Student: An aspartate sits beside a glycine in a short loop between two helices of our target, small ribosomal subunit protein bS20 from Planctomycetota. What suits such a site?

The target sequence is: MAHTKSALKRHRQSEKRNLRNRIAKSSVKSQIKKTLAAIEAGDLAMAKEAFRLATQQLDKAAKNRTIHPNEASRRKSRIARRIAALKK

The starting antibody Fv is: VH: QVQLVESGPALVKPTQTLTLTCSFSGFSLDDDGMGVSWIRQPPGKALEWLALIFYNDKKRYSSSLKTRLTISKDTSKSQVVLTMTNMDPVDTATYYCARTTLTAKRGSVNITLWGRGTLVTVSS VL: QPVLTQPPSASGTPGQRVTISCSGSSSNIGAYPVSWYQQVPGTAPKLLIYGNSNRPSGVPDRFSGSKSATSASLAISGLQSEDEADYYCAASDTSLPLSVVFGGGTKLTVL

Structure prediction before any mutation:
Amino acid sequence: MAHTKSALKRHRQSEKRNLRNRIAKSSVKSQIKKTLAAIEAGDLAMAKEAFRLATQQLDKAAKNRTIHPNEASRRKSRIARRIAALKK
Amino acid sequence: QVQLVESGPALVKPTQTLTLTCSFSGFSLDDDGMGVSWIRQPPGKALEWLALIFYNDKKRYSSSLKTRLTISKDTSKSQVVLTMTNMDPVDTATYYCARTTLTAKRGSVNITLWGRGTLVTVSS
Amino acid sequence: QPVLTQPPSASGTPGQRVTISCSGSSSNIGAYPVSWYQQVPGTAPKLLIYGNSNRPSGVPDRFSGSKSATSASLAISGLQSEDEADYYCAASDTSLPLSVVFGGGTKLTVL
């Protein structure tokens, strides 16, 4: 079975995109976990800092089409409401 | 992007008054539960908390040093100032300012971000 | 004398698990959340653990904290050479609300 130069190029680009997406999704998950932990601890300042970083990662992932923009928006909105509840 | 920077380094003589300025960026002392502490560390020794000022101008001082310390803030300049009177060679240390925030437990704080530190030497 | 008691030193080899204890009282660790700070020689301290067991962003999950009664513990699993540093526990104390008391520090050596 012979691969054309074109087919090998498409395969390499697909593998690179898949790796990039896995790394980005893992980073988002990790940062959201840290944000939720700060919220559960009731530490408003740590929650705000972790949320800022999570927002950066979610926005980048949505821009790069790693996740759907609507998913990014829903996650940000849910977390923001939980942080607002800490202020009370 | 969030940082704190102490003035100095400083060389002071015994009995003189030390004045240190903390300049910070990336956060505001107007935010609820936000404060700045000063901590020092003599060479090769442990950390010692000195003082705290909060967003609402509440202040706290180490009991052993209370009579020598004054802390103040200028929120519009993003600065906090520590003054320590009657310096002595035993006060030689690295002095840190640090972002300090309330926890969920009333009466409790965390030190969340430290400045680089500044060496203060007290010598004849 | 530091208010919180830590062993002055600890050691381990790469890949091992090391624990660092912090002993306090009902007025500090018994009443308030514990935090841990890492100080690499020549640098400022860095927040490692807050709220007894939570890691801030950028701290590897091989660092963990726990608290029982008036004592706290920092555990480092999968020990690495860059973990060689001084480690301090801290908490507020009811004798002066909003204050911070530190342990004496533990120098961790990676063999």

Tutor: All structures and outcomes here are predicted rather than measured, and real binding may differ. Binder residues are marked VH or VL and numbered sequentially along each chain. The best design so far is the reference. Initially that is the starting Fv, whose position on the target is uncertain.

Student: What happens with VL R55D and P56Q, in CDR-L2?

Tutor: This is expected to be a weaker binder. A charge reverses and a rigid proline goes, but neither design is placed reliably enough for contacts to explain the result.

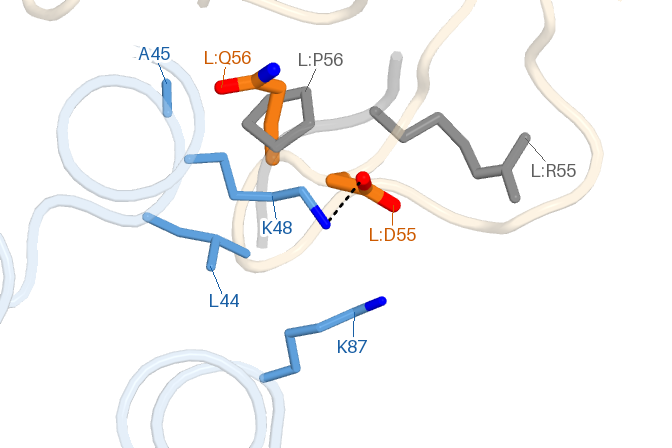
VL R55D and P56Q near target L44, A45, K48 and K87, with the old binder overlaid on the new pose, old side chains gray, new ones orange and target residues blue. These views use one predicted model apiece and draw its polar contacts as dashes; only those that persist from model to model count as bonds in the text.

Student: And VL Y50M in the framework, with S57W in CDR-L2?

Tutor: Again, a weaker binder is expected. One aromatic side chain goes and another arrives, while the placement stays unresolved.

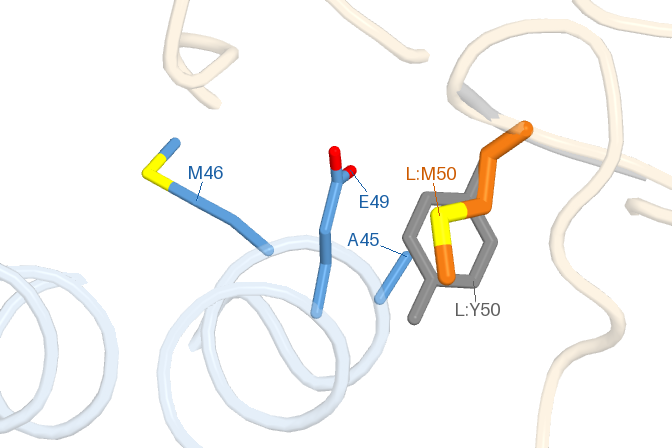
VL Y50M near target A45, M46 and E49, with the old binder overlaid on the new pose.

Student: What about VL N54D and S57T?

Tutor: That pair is predicted to weaken binding. CDR-L2 gains a negative charge and a methyl group, with no dependable contacts to interpret.

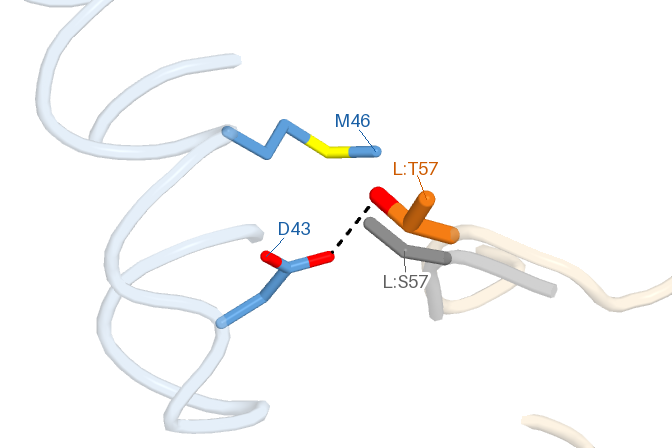
VL S57T near target D43 and M46, with the old binder overlaid on the new pose.

Student: Suppose VH A104M, in CDR-H3, accompanies VL P56E?

Tutor: Expect a weaker binder. A longer nonpolar side chain and an added acid leave the docking uncertain.

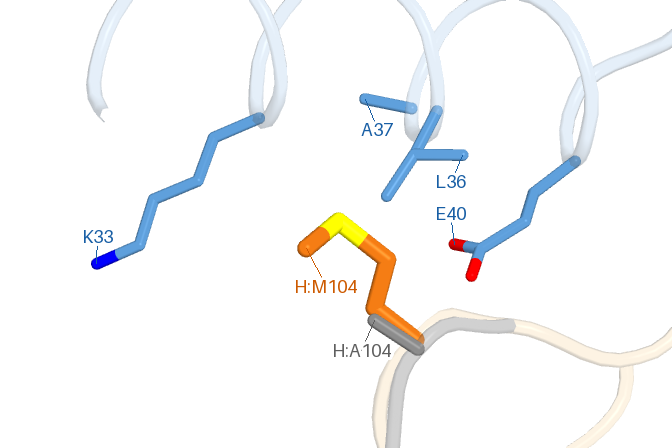
VH A104M near target K33, L36, A37 and E40, with the old binder overlaid on the new pose.

Student: How do VL Y50V and P56W fare?

Tutor: They are expected to give a weaker binder. VL position 50 shrinks and 56 grows, but without a settled structure the cause is unknown.

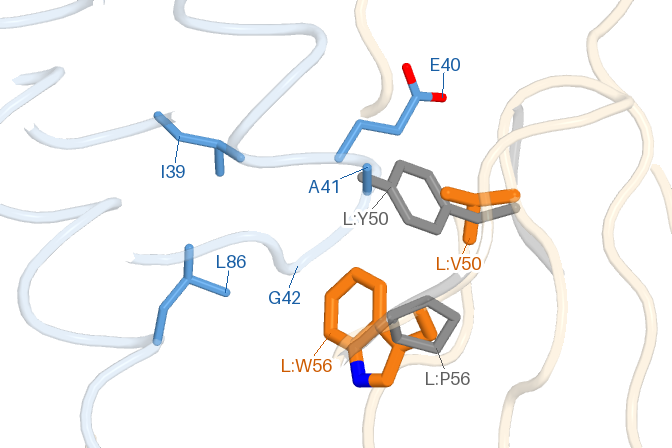
VL Y50V and P56W near target E40, A41 and G42, with the old binder overlaid on the new pose.

Student: And VH A104N with VL Y50K?

Tutor: This too is predicted to be weaker, so the start remains the reference. Both positions become more polar, and no trustworthy interface emerges.

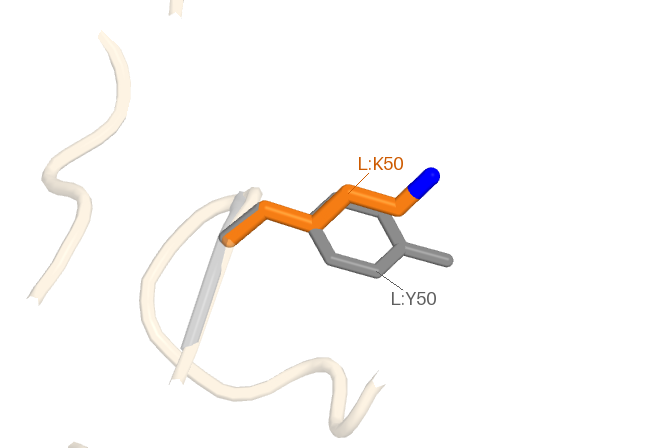
VL Y50K, with the old binder overlaid on the new pose and no target residue close enough to draw.

Student: What do VH L102G and A104V do in CDR-H3?

Tutor: The result is expected to be a much stronger binder, and becomes the reference. The Fv now has a defined position, with VH G102 grazing target G42, D43 and L44. VH V104 makes no consistent contact. Flexible glycine and branched valine may change the loop's shape, but neither mutation can take the credit alone.

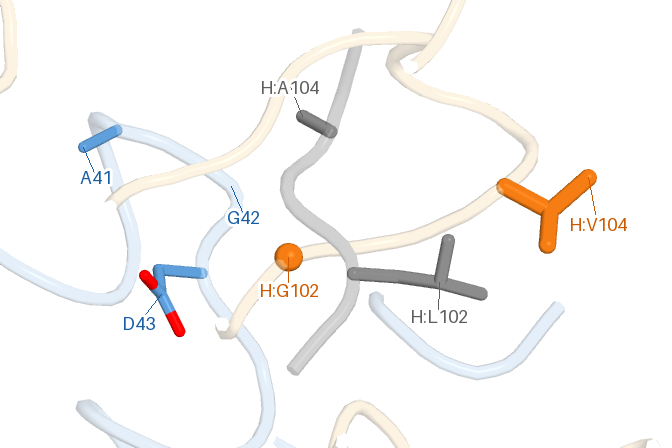
VH L102G and A104V near target A41, G42 and D43.

Student: What about their neighbors, VH K105Y and R106L?

Tutor: A far weaker binder is expected. In the reference, VH K105 lies against target K88 and hydrogen-bonds to its backbone, while VH R106 bonds to the backbone of target E40 and touches G42. Replacing both long, basic side chains probably disrupts these contacts, and the placement becomes uncertain.

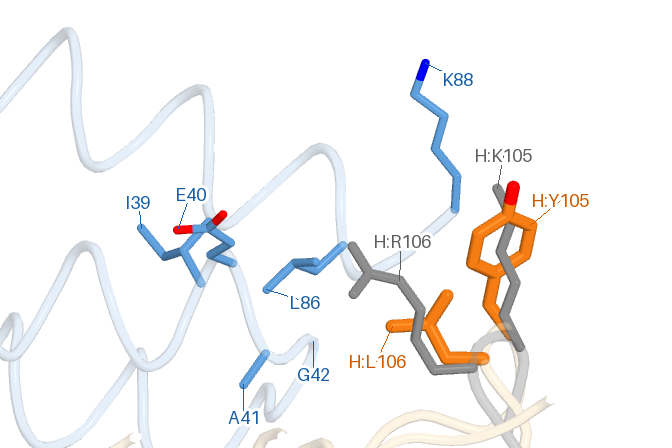
VH K105Y and R106L near target E40, G42, L86 and K88.

Student: And VH D32E in CDR-H1, with T103I in CDR-H3?

Tutor: This is expected to be a stronger binder, and both mutations carry forward. VH E32 still touches target L44 but lacks the aspartate's salt bridges to target K48 and K87. VH I103 rests against target G42, whereas threonine hydrogen-bonded to that backbone and touched L44.

Elsewhere, VH R106 loses its contacts, but VH R99 gains a salt bridge to target E49, VH V104 forms a backbone-to-backbone hydrogen bond with target G42, and VL S57 meets target K34. The benefit may come from this wider resettling.

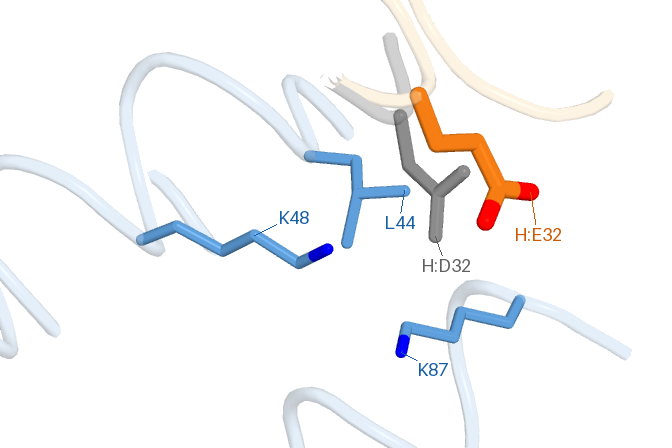
VH D32E near target L44, K48 and K87.

Student: What follows from VH R99K and G102D?

Tutor: Predicted binding is much weaker, with no reliable placement. Lysine keeps the charge but may not reproduce arginine's salt bridge to target E49. Aspartate also puts an acid where glycine skimmed target D43, so repulsion could contribute.

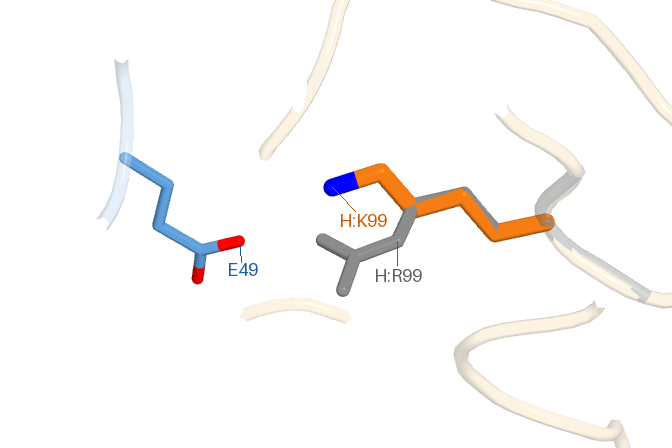
VH R99K near target E49, with the variant overlaid on the earlier pose.

Student: How about VH E32D with N110M?

Tutor: That is expected to be a far weaker binder, and its docking is unresolved. VH E32 touched target L44, while VH N110 in CDR-H3 hydrogen-bonded to target D43 and touched M46. Methionine's side chain cannot donate that bond. Since an earlier reference tolerated VH D32, N110M is the likelier cause, though it is not isolated.

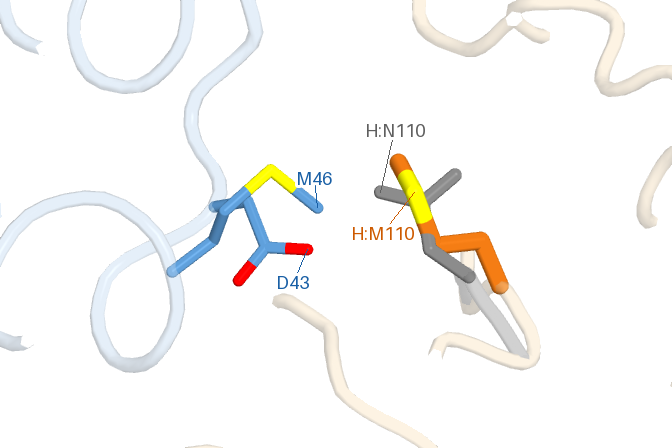
VH N110M near target D43 and M46, with the variant overlaid on the earlier pose.

Student: And VH M34E in CDR-H1, with VL S92W in CDR-L3?

Tutor: The expectation is a weaker binder. Before and after, VH position 34 only brushes target A45, and VL position 92 has no lasting contact. The effect may be indirect: despite some new contacts elsewhere, target G42 loses its packing with VH I103 and its backbone bond to VH V104.

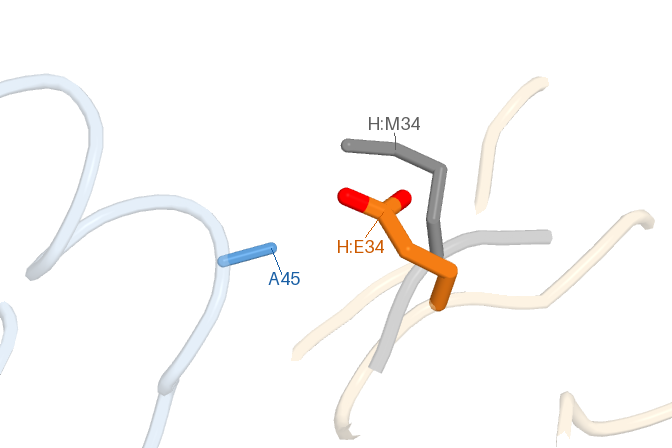
VH M34E near target A45.

Student: What comes of VH G102L and VL N54F?

Tutor: This step is expected to yield a stronger binder, which becomes the reference. VL N54 scarcely reached target A37 and A41, whereas phenylalanine lies against A37, E40 and A41. Small alanines leave room for a ring to approach the helix. VH L102 grazes the same residues as glycine did, and VH N110 loses its contact with target M46. The ring plausibly explains the gain, although the mutations come together.

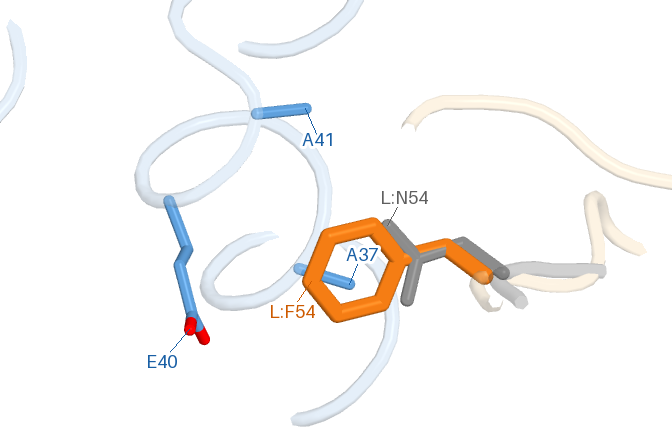
VL N54F near target A37, E40 and A41.

Student: Then VH T112S, in CDR-H3, with VL F54I?

Tutor: A weaker binder is predicted. Serine, like threonine, hardly reaches target M46. Isoleucine keeps only target A37 of the ring's partners, and VL Y50 loses its hydrogen bond to the backbone of target A38 and its contact with A41. A branched side chain may cover this helix less well, and new VH contacts with target D43 and K87 apparently do not compensate.

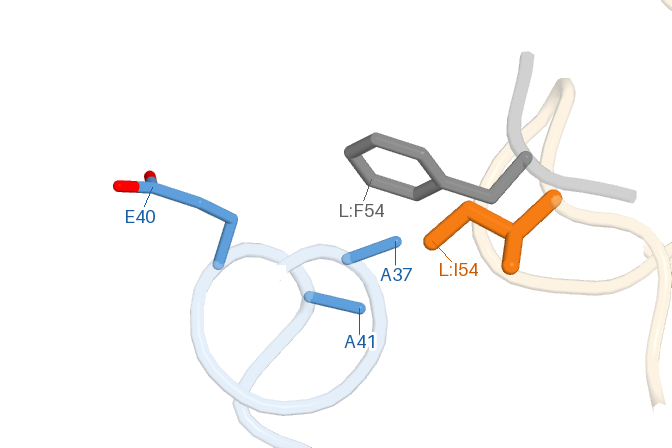
VL F54I near target A37, E40 and A41.

Student: What about VL F54Y and R55Q?

Tutor: This is expected to bind about equally well, so the reference stays. Tyrosine covers the same target residues as phenylalanine. VL Q55 keeps the hydrogen bond from its backbone to target K34 and removes a positive charge near that lysine, yet the pair brings no clear gain.

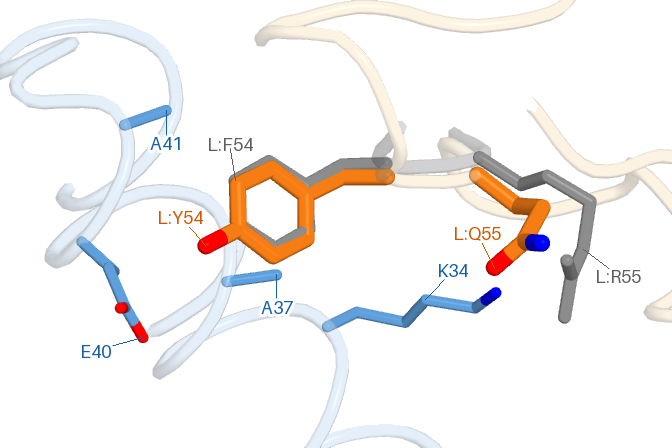
VL F54Y and R55Q near target K34, A37, E40 and A41.

Student: And VH L102V with VL F54M?

Tutor: Expect a much weaker binder, without a dependable placement. Methionine lacks the flat ring that covered target A37, E40 and A41. VH L102 made only glancing contact, but valine's branching near the backbone could alter CDR-H3.

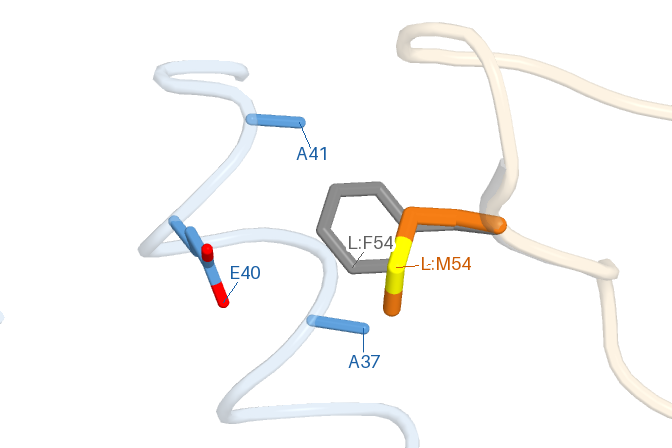
VL F54M near target A37, E40 and A41, with the variant overlaid on the earlier pose.

Student: How do VH T101K and I103Q compare?

Tutor: They are expected to make a far weaker binder, whose position is unclear. VH T101 hydrogen-bonded to target D43 and sat against A45, while VH I103 touched target G42. Lysine might seem suited to an aspartate, but may be too long here, and polar glutamine may replace isoleucine poorly.

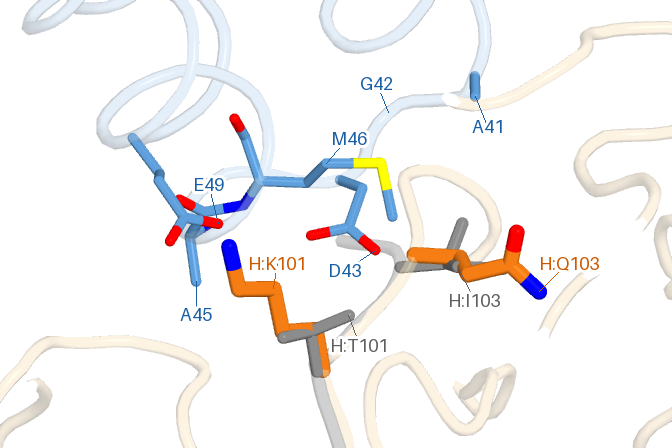
VH T101K and I103Q near target G42, D43 and A45, with the variant overlaid on the earlier pose.

Student: What about VH I103L and N110H?

Tutor: The variant is predicted to be a weaker binder. Histidine preserves the hydrogen bond to target D43, and leucine contacts D43 instead of G42. CDR-H3 gains contacts with target M46 and L86, but VL Y50 loses its bond to target A38 and its packing against A38 and M46. That loss may outweigh the gains.

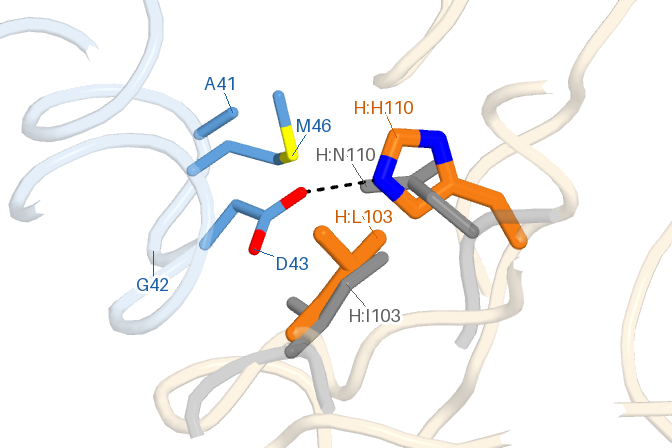
VH I103L and N110H near target A41, G42, D43 and M46.

Student: Which design comes out best overall?

Tutor: The one with VH D32E, T103I and A104V plus VL N54F, with VH position 102 back at leucine. It is expected to be a much stronger binder than the start, though confidence in its interface is moderate.

Its sequence is: VH: QVQLVESGPALVKPTQTLTLTCSFSGFSLDDEGMGVSWIRQPPGKALEWLALIFYNDKKRYSSSLKTRLTISKDTSKSQVVLTMTNMDPVDTATYYCARTTLIVKRGSVNITLWGRGTLVTVSS VL: QPVLTQPPSASGTPGQRVTISCSGSSSNIGAYPVSWYQQVPGTAPKLLIYGNSFRPSGVPDRFSGSKSATSASLAISGLQSEDEADYYCAASDTSLPLSVVFGGGTKLTVL

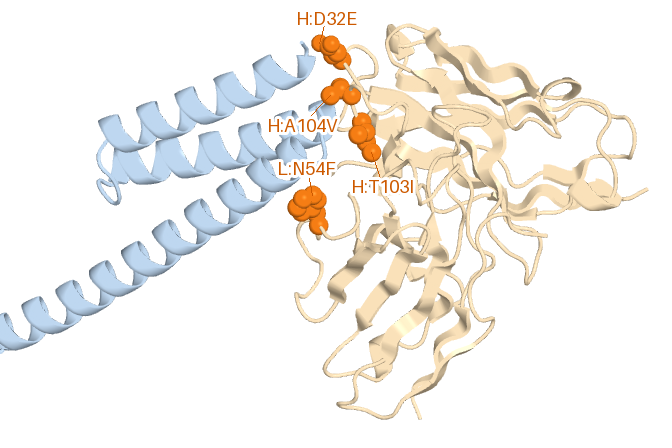
The whole final complex, with the target pale blue, the binder pale orange and side chains that differ from the start as orange spheres.

Student: So what does this target want from a binder?

Tutor: The predictions favor a CDR-H3 fitted around the target loop: compact hydrogen-bond donors at VH 101 and 110 for target D43, and branched nonpolar residues at VH 103 and 104 against target G42, with VH V104 also bonding through its backbone. Around these, they favor VH R99 pairing with target E49, VH K105 reaching the backbone of target K88, and VH E32 against target L44.

Along the helix, they favor aromatics: phenylalanine, or perhaps tyrosine, at VL 54 over target A37, E40 and A41, and VL Y50 bonded to the backbone of target A38. They disfavor losing the ring at VL 54, dislodging VL Y50, or stripping CDR-H3 of its hydrogen bonds. Because every step pairs two mutations, these preferences for individual positions remain inferences.